The target is a GNAT family N-acetyltransferase from Burkholderiaceae.

Target sequence: MTITTRLLDAADAARFQTLRLRAVDTAPTSFLPTLDEESQVPVDEFATRITPTRERAVFGAFDGDTLVGITGVRRDARVKIAHKATIWGVFVDPAYRGQGIAQTLLESATAHAAQAWQCKQLMLCVNEVNTTAERLYASQGFVRFGTEPRSMFFDGRFYDEHHMVKTLA

Starting minibinder: VSSEAFRELLKEANEALKAYRKNGDPRQAKVIKKLLKAAERSGLDEDAYKSFKTYAEYILRKIEKKSQ

Structure prediction before any mutation:
């Protein structure tokens, strides 16, 4: 089994959407949209969402032609805030976990923000219940700097989100 | 190939999954299998078909694993 990582483009829209639907279903406290919301989005909107621009990029991990992991990175290119990027949508198929795939995806997204966009920091948020993901992010140099109260409402309760930052050279 | 066909297949697959979770009816697996056959005939390009098939198989695993 050889896992490769690459930048996604518009041609990857269907595989991105279906892996993202599995992510939403598997980890509903880690993703804002519901299955209904994400499945009703047209695939060509997903093509737009994942097409690389000066403000966004999405990386995928592949087993052959099968997309098994994803992460997005985005920024606002306005001069005063263009130095900051945000990681979003991190997910690895449970059958593929424990192989460093999420780490490799984060490294690719980090390199893109640093090299293509000259960003000086990365940010992300992680749901309070997702302690495994928070430990991964900490191992990658992210440090918690705040907690947003009641950031998400799901299944009758509110969840806080931890905000983390990583300084880039 | 129409993004409408892909979206409708995803919507119907999700409805089958929700119905299964509500009452545990394993006959929802037959619904998913019918959707797979419909996808073969719906004009999807190869990538969309493979993507839908992967998603449908994910749902089947949830239904068939629980029904044992």
């Amino acid at each position: 089994m050889t896992i490769t990582t690459r930048l996604l483009d518009a041609a990857d829209a269907a595989r991105f959407q279906t892996l993202r639907l599995r992510a939403v279903d598997t980890a509903p406290t880690s993703f804002l949209p519901t299955l209904d919301e994400e499945s009703q989005v047209p695939v060509d909107e997903f093509a737009t969402r994942i097409t690389p621009t000066r403000e966004r990029a999405v990386f995928g991990a592949f087993d052959g032609d099968t997309l098994v992991g994803i992460t997005g990175v985005r920024r606002d290119a306005r001069v005063k805030i263009a130095h900051k990027a945000t990681i979003w949508g991190v997910f690895v198929d449970p059958a593929y976990r424990g192989q460093g795939i999420a780490q490799t995806l984060l490294e690719s997204a980090t390199a893109h923000a640093a090299q293509a966009w000259q960003c000086k920091q990365l940010m992300l948020c992680v749901n309070e219940v997702n302690t495994t993901a928070e430990r991964l992010y900490a191992s990658q140099g992210f440090v918690r700097f705040g907690t947003e109260p009641r950031s998400m409402f799901f299944d009758g309760r509110f969840y806080d989100e931890h905000h983390m930052v990583k300084t880039l050279a | 190939v129409s993004s409408e066909a892909f979206r409708e297949l995803l919507k119907e697959a999700n409805e089958a999954l929700k119905a299964y979770r509500k009452n545990g009816d394993p006959r929802q697996a037959k619904v998913i299998k019918k959707l797979l056959k419909a996808a073969e005939r719906s004009g999807l390009d190869e990538d969309a078909y493979k993507s839908f098939k992967t998603y449908a198989e994910y749902i089947l695993r949830k239904i068939e694993k629980k029904s044992q």

All structures and outcomes here are computed rather than measured, so real binding may differ.

Does the R7A, D47L, Y58M variant hold onto the target as well as its parent, the starting design?

Prediction: No, it is expected to hold on far less well. In the parent, R7 rests against target Q40, D47 forms a salt bridge with target R15, and Y58 lies against target R22 and D25 while hydrogen bonding to D25 and T26. The replacements strip polar groups from all three sites, and no reliable bound arrangement emerges. The parent stays until a variant improves on it.

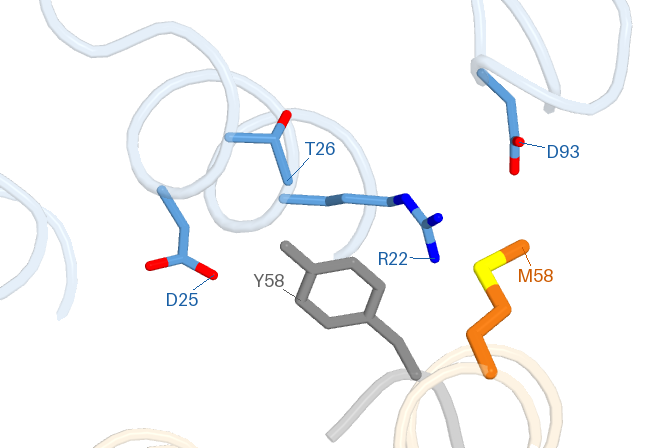
Y58M beside target R22, D25 and T26, with the old side chain gray, the new one orange and target residues blue. Dashes in these pictures mark polar contacts in a single prediction; the description keeps to bonds found in a majority of the models.

What do R21Q and Y58F do to the interaction with the target?

Prediction: They likely loosen it greatly, leaving the binder's placement uncertain. Glutamine lacks the charge that pairs binder R21 with target D25, and phenylalanine lacks the hydroxyl that Y58 offers to target D25 and T26. Weakening two links to the same aspartate may explain the loss.

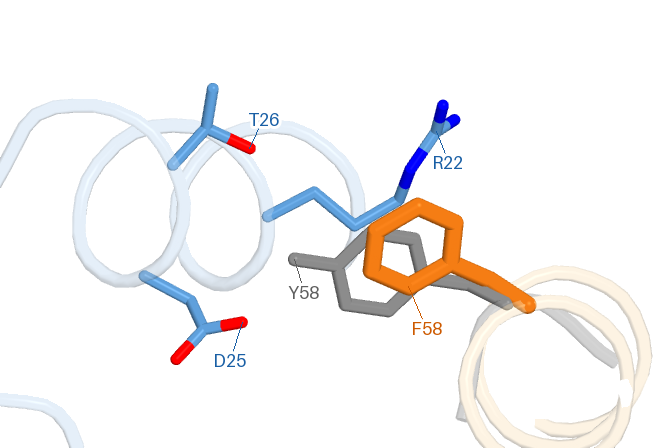
Y58F laid onto the parent's pose, near target R22, D25 and T26.

What happens to binding in the S3N, Y55Q, Y58S variant?

Prediction: It likely drops sharply. Binder S3 only grazes target V43, but Y55 covers target T18, L21 and R22, next to the patch under Y58. Losing both rings plausibly removes much of helix 3's contact surface, and the variant finds no convincing fit.

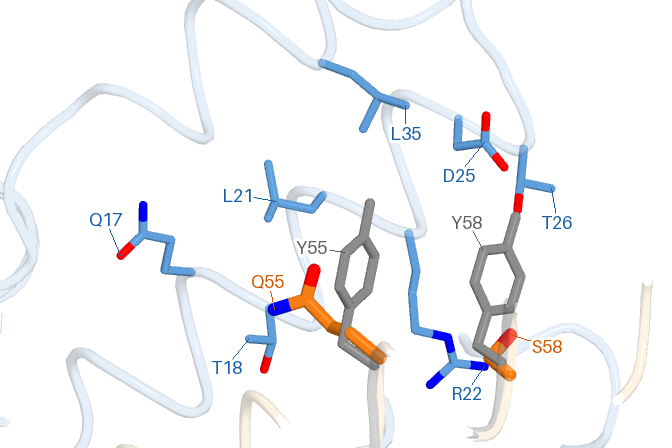
Y55Q and Y58S overlaid on the parent's pose, with target T18, L21, R22, D25 and T26.

In which direction do N14Q, L17I and Y58R shift affinity?

Prediction: Downward; predicted affinity falls steeply, with no dependable complex. In the parent, N14 hydrogen bonds to target S39, and L17 brushes target D25 and L35. An arginine at binder position 58 could in principle pair with target D25, but it gives up the ring and brings positive charge toward target R22.

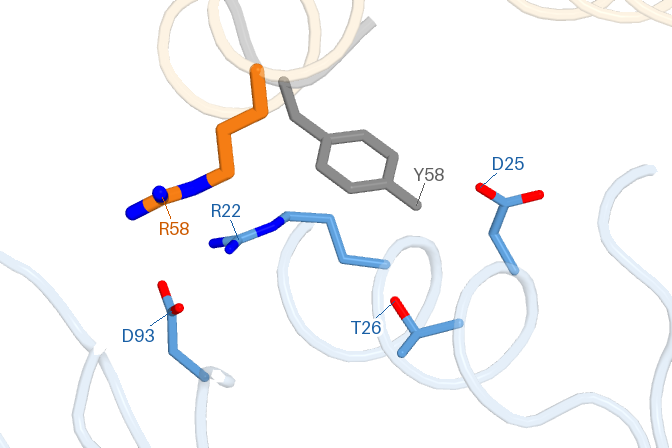
Y58R superimposed on the parent's pose, beside target R22, D25 and T26.

Is the R7F, K50R variant a stronger or weaker binder than the parent?

Prediction: Much weaker, as modelled. Binder F7 reaches target V41 and P42 as well as Q40, and binder N14 and L17 gain packing against target S39 and L35, respectively. However, where K50 only skimmed target D65, R50 sits near the positive target R15, and binder E15 approaches the negative target D36. These repulsions may outweigh the added packing.

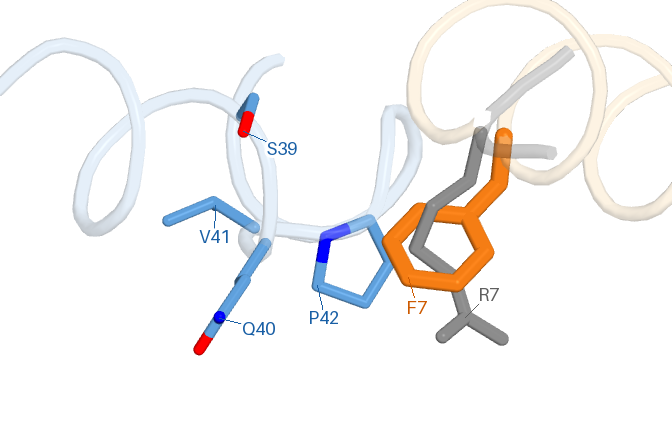
R7F with target S39, Q40, V41 and P42.

Is binding gained or reduced with F6M and F52L?

Prediction: Reduced, likely by a lot, and the variant cannot be placed reliably. The parent's F6 nestles against target A14, T18 and V43, which a flexible methionine may cover less well than a ring. Binder F52 hardly reaches target T18, though replacing it could disturb the binder's own packing.

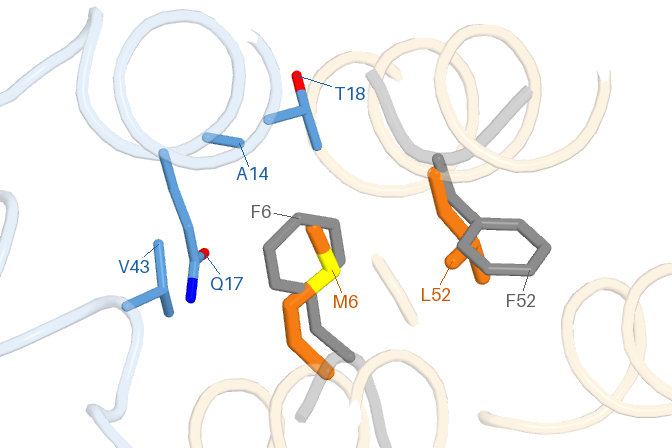
F6M and F52L near target A14, Q17, T18 and V43.

Does the F6R, L17F variant hold onto the target as well as the parent?

Prediction: No, its computed hold is far poorer, with no clear docking position. Arginine puts a charge into the largely nonpolar patch around target A14 and V43, where shedding water would probably be costly. The bulkier F17 may also crowd target D25 and L35.

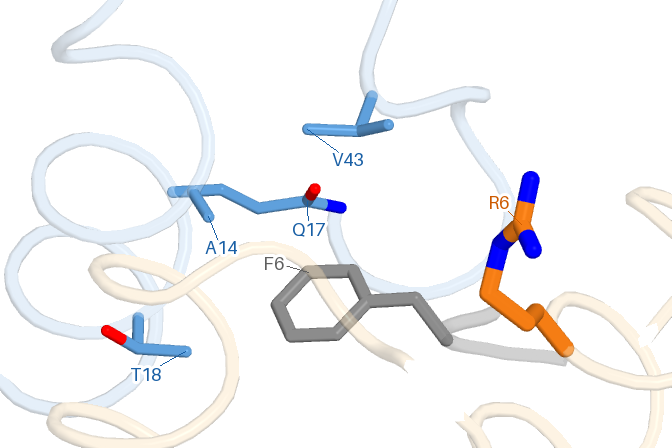
F6R laid onto the parent's pose, among target A14, Q17, T18 and V43.

What do K18E and I59T do to the interaction?

Prediction: They are expected to loosen it severely, and no trustworthy complex results. Binder K18 forms a salt bridge with target D36, so reversing its charge probably turns attraction into repulsion. Binder I59 has no consistent contact with the target, but a smaller, polar threonine could unsettle helix 3.

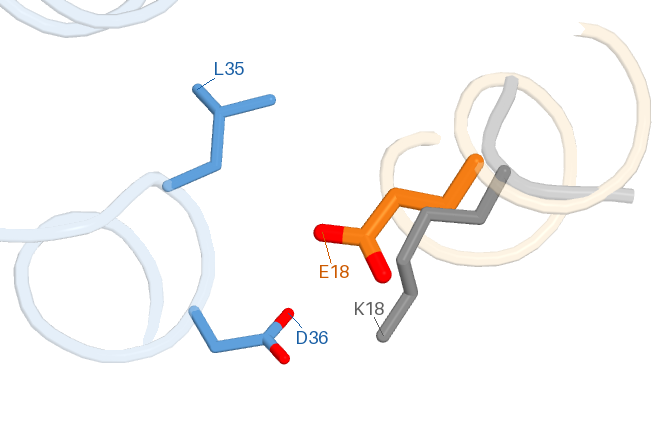
K18E overlaid on the parent's pose, beside target L35 and D36.

What happens to binding in the R7H, A48I, S51L variant?

Prediction: It likely goes far down, leaving the bound geometry unresolved. The parent's small S51 fits against target A14 and T18 and hydrogen bonds to the backbone of target R15, while A48 just reaches target A14. Larger side chains here may push helix 3 away. Histidine could also weaken binder position 7's contact with target Q40.

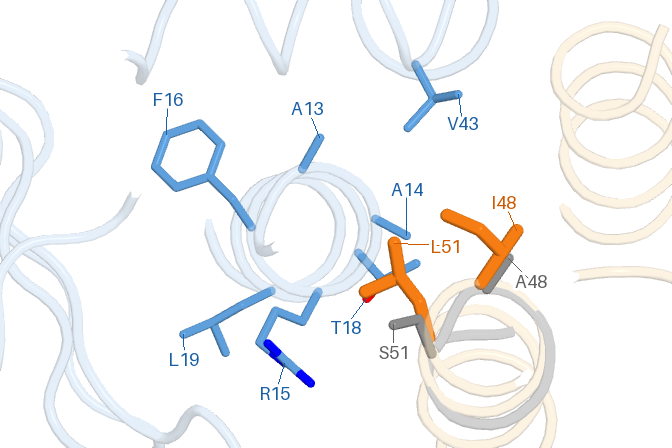
S51L and A48I superimposed on the parent's pose, near target A14, R15, T18 and V43.

Which way do N14T and R21V move affinity?

Prediction: Downward; a large drop is expected, without a credible bound structure. Valine cannot reproduce the salt bridge from binder R21 to target D25, and threonine may not reach target S39 as N14 does. Both new residues also branch close to the backbone, which helices tend to disfavor.

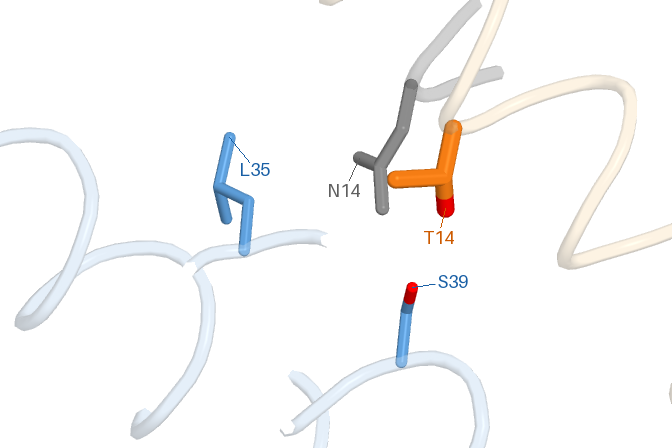
N14T laid onto the parent's pose, with target L35 and S39.

Is the L17I, Y58R variant a stronger or weaker binder than the parent?

Prediction: Far weaker in the calculation, with no settled placement. This pair appeared earlier alongside N14Q, so the loss does not require that mutation. Binder Y58, with its packing and hydrogen bonds around target D25, is a likelier cause than the peripheral L17, although the two are not separated.

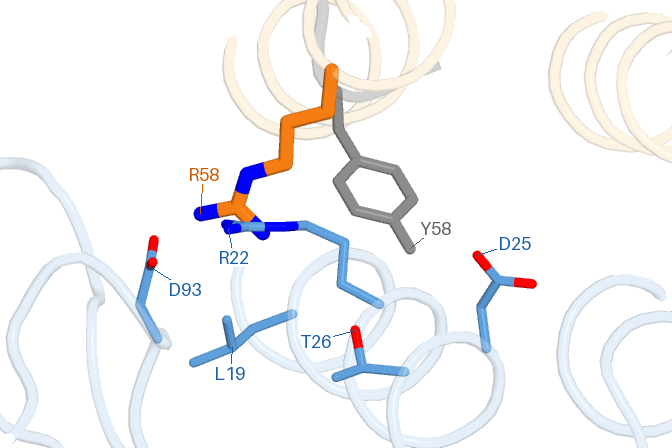
Y58R overlaid on the parent's pose, near target L19, R22, D25 and T26.

Is binding gained or reduced with S51A and R61E?

Prediction: Gained, as modelled. Binder A51 gives up serine's hydrogen bond to the target R15 backbone but still fits against target A14 and T18, and alanine suits a helix. Binder R61 sat near the positive target R22, whereas E61 has no lasting target contact, suggesting relief from repulsion. Either mutation or both could be responsible, and both carry forward in the new parent.

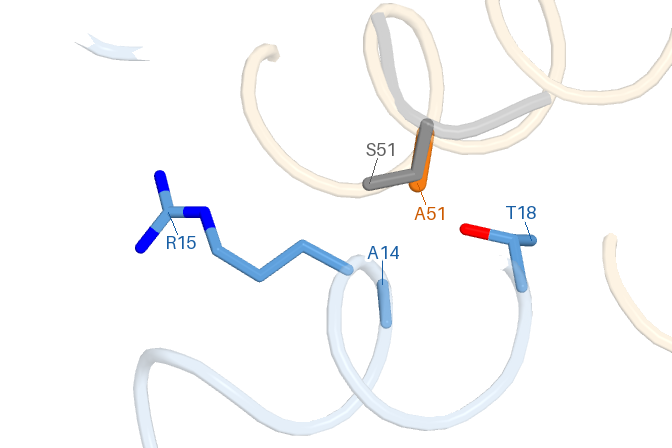
S51A beside target A14, R15 and T18.

Does the A51E, Y58Q variant hold onto the target as well as this parent?

Prediction: No, it likely holds on much less well, and its position becomes uncertain. Glutamate brings bulk and charge where binder A51 meets target A14 and T18, so it may crowd the site as leucine might. Glutamine can hydrogen bond but cannot supply Y58's flat ring against target R22 and D25.

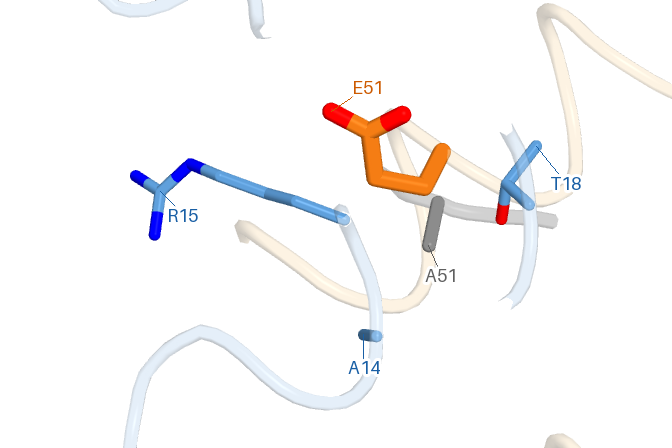
A51E with target A14, R15 and T18.

What do N14W and D47F do to the interaction?

Prediction: They likely loosen it drastically, with no well-defined complex. In this parent, N14 touches target L35 and hydrogen bonds to target S39, while D47 pairs with target R15. Large aromatic side chains are unlikely to preserve those polar links and may simply not fit.

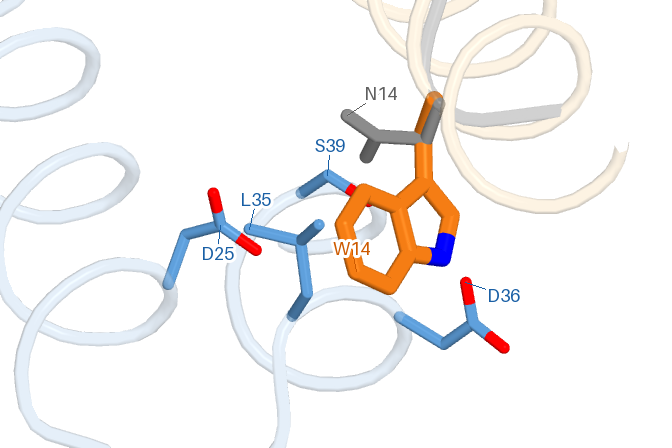
N14W superimposed on the parent's pose, near target D25, L35, D36 and S39.

What happens to binding in the R21K, D47S, A48Q variant?

Prediction: It likely stays put, so the parent is kept. Binder K21 preserves the salt bridge to target D25, and binder K62 adds another. S47 loses the bridge to target R15 and only grazes target A11 and A14, Q48 brushes target A14 and V43, and binder N14 slips off target L35. The bridge from D47 thus appears dispensable, or its loss is offset.

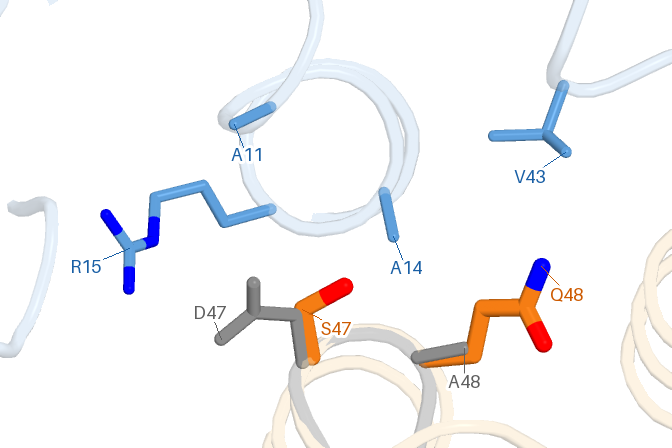
D47S and A48Q beside target A11, A14, R15 and V43.

In which direction do N14V, Y55F and K65E shift affinity?

Prediction: Neither direction; affinity is likely about the same, and the parent stays. Binder V14 trades the hydrogen bond to target S39 for packing there and still touches target L35. F55 covers target T18, L21 and R22 as tyrosine did, suggesting the hydroxyl is unnecessary. Binder L17 and K18 settle against target D25 and D36, respectively, while position 65 has no stable target contact before or after.

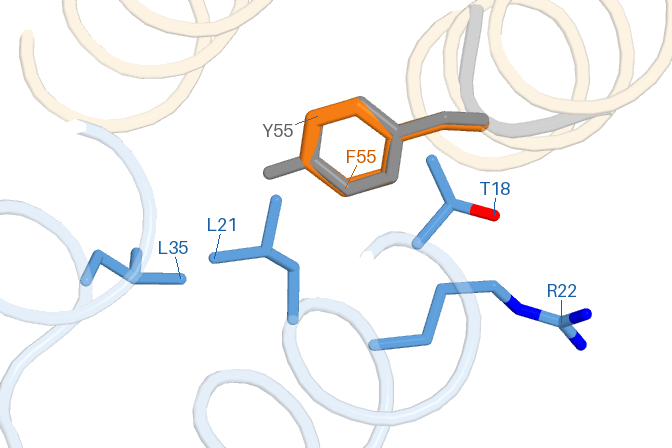
Y55F with target T18, L21, R22 and L35.

Is the V1S, N14V, Y55F variant a stronger or weaker binder than the parent?

Prediction: Stronger, as computed, and all three mutations are kept. Binder V14 again lies against target L35 and S39, F55 retains tyrosine's contacts, and L17 and K18 gain the same packing, although D47 loses its bridge to target R15. This variant differs from the previous one only in having S1 and retaining K65. Neither position steadily touches the target, so the contacts do not explain the different outcome.

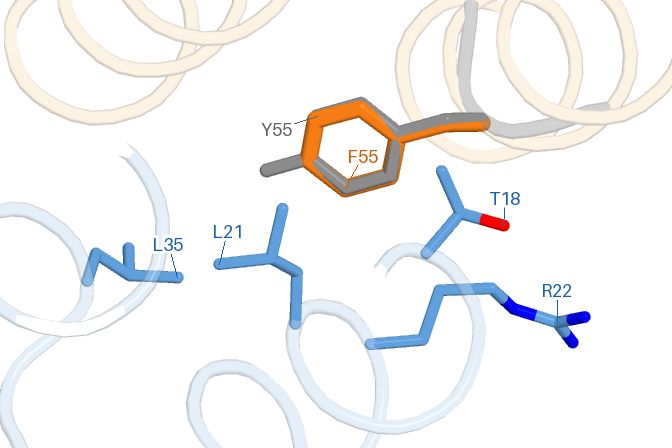
Y55F among target T18, L21, R22 and L35.

The best design overall carries V1S, N14V, S51A, Y55F and R61E, and is predicted to bind far better than the start.

Final sequence: SSSEAFRELLKEAVEALKAYRKNGDPRQAKVIKKLLKAAERSGLDEDAYKAFKTFAEYILEKIEKKSQ

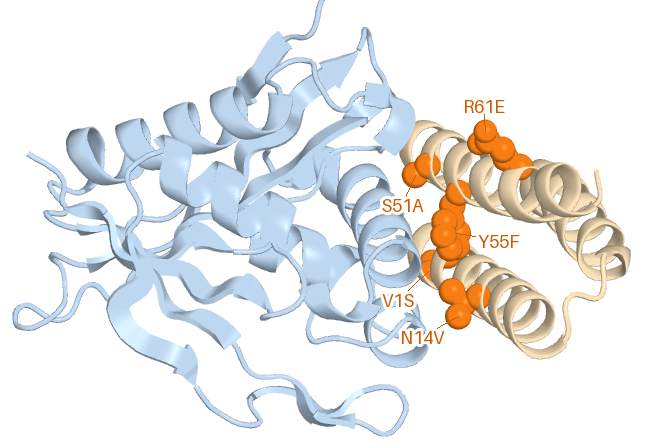
The whole final complex, with the target pale blue, the binder pale orange and side chains that differ from the start as orange spheres.

The predictions favor a nonpolar center built from binder helices 1 and 3: F6 against target A14, T18 and V43, L10 against target Q17 and L21, and an aromatic ring at position 55 over target T18, L21 and R22. Binder position 51 appears to need a small residue such as alanine, and position 14 accepts valine or asparagine beside target L35 and S39.

Around that center, they favor tyrosine at binder position 58 for target R22, D25 and T26, arginine or lysine at 21 for target D25, lysine at 18 for target D36, and R7 retained beside target Q40. The salt bridge to target R15 seems optional. Every variant replacing binder F6, R7 or Y58 fares far worse, though always with other mutations present, so their individual importance is inferred. The predictions argue against bulk at binder position 51, negative charge facing target D36, and added positive charge near target R15 or R22.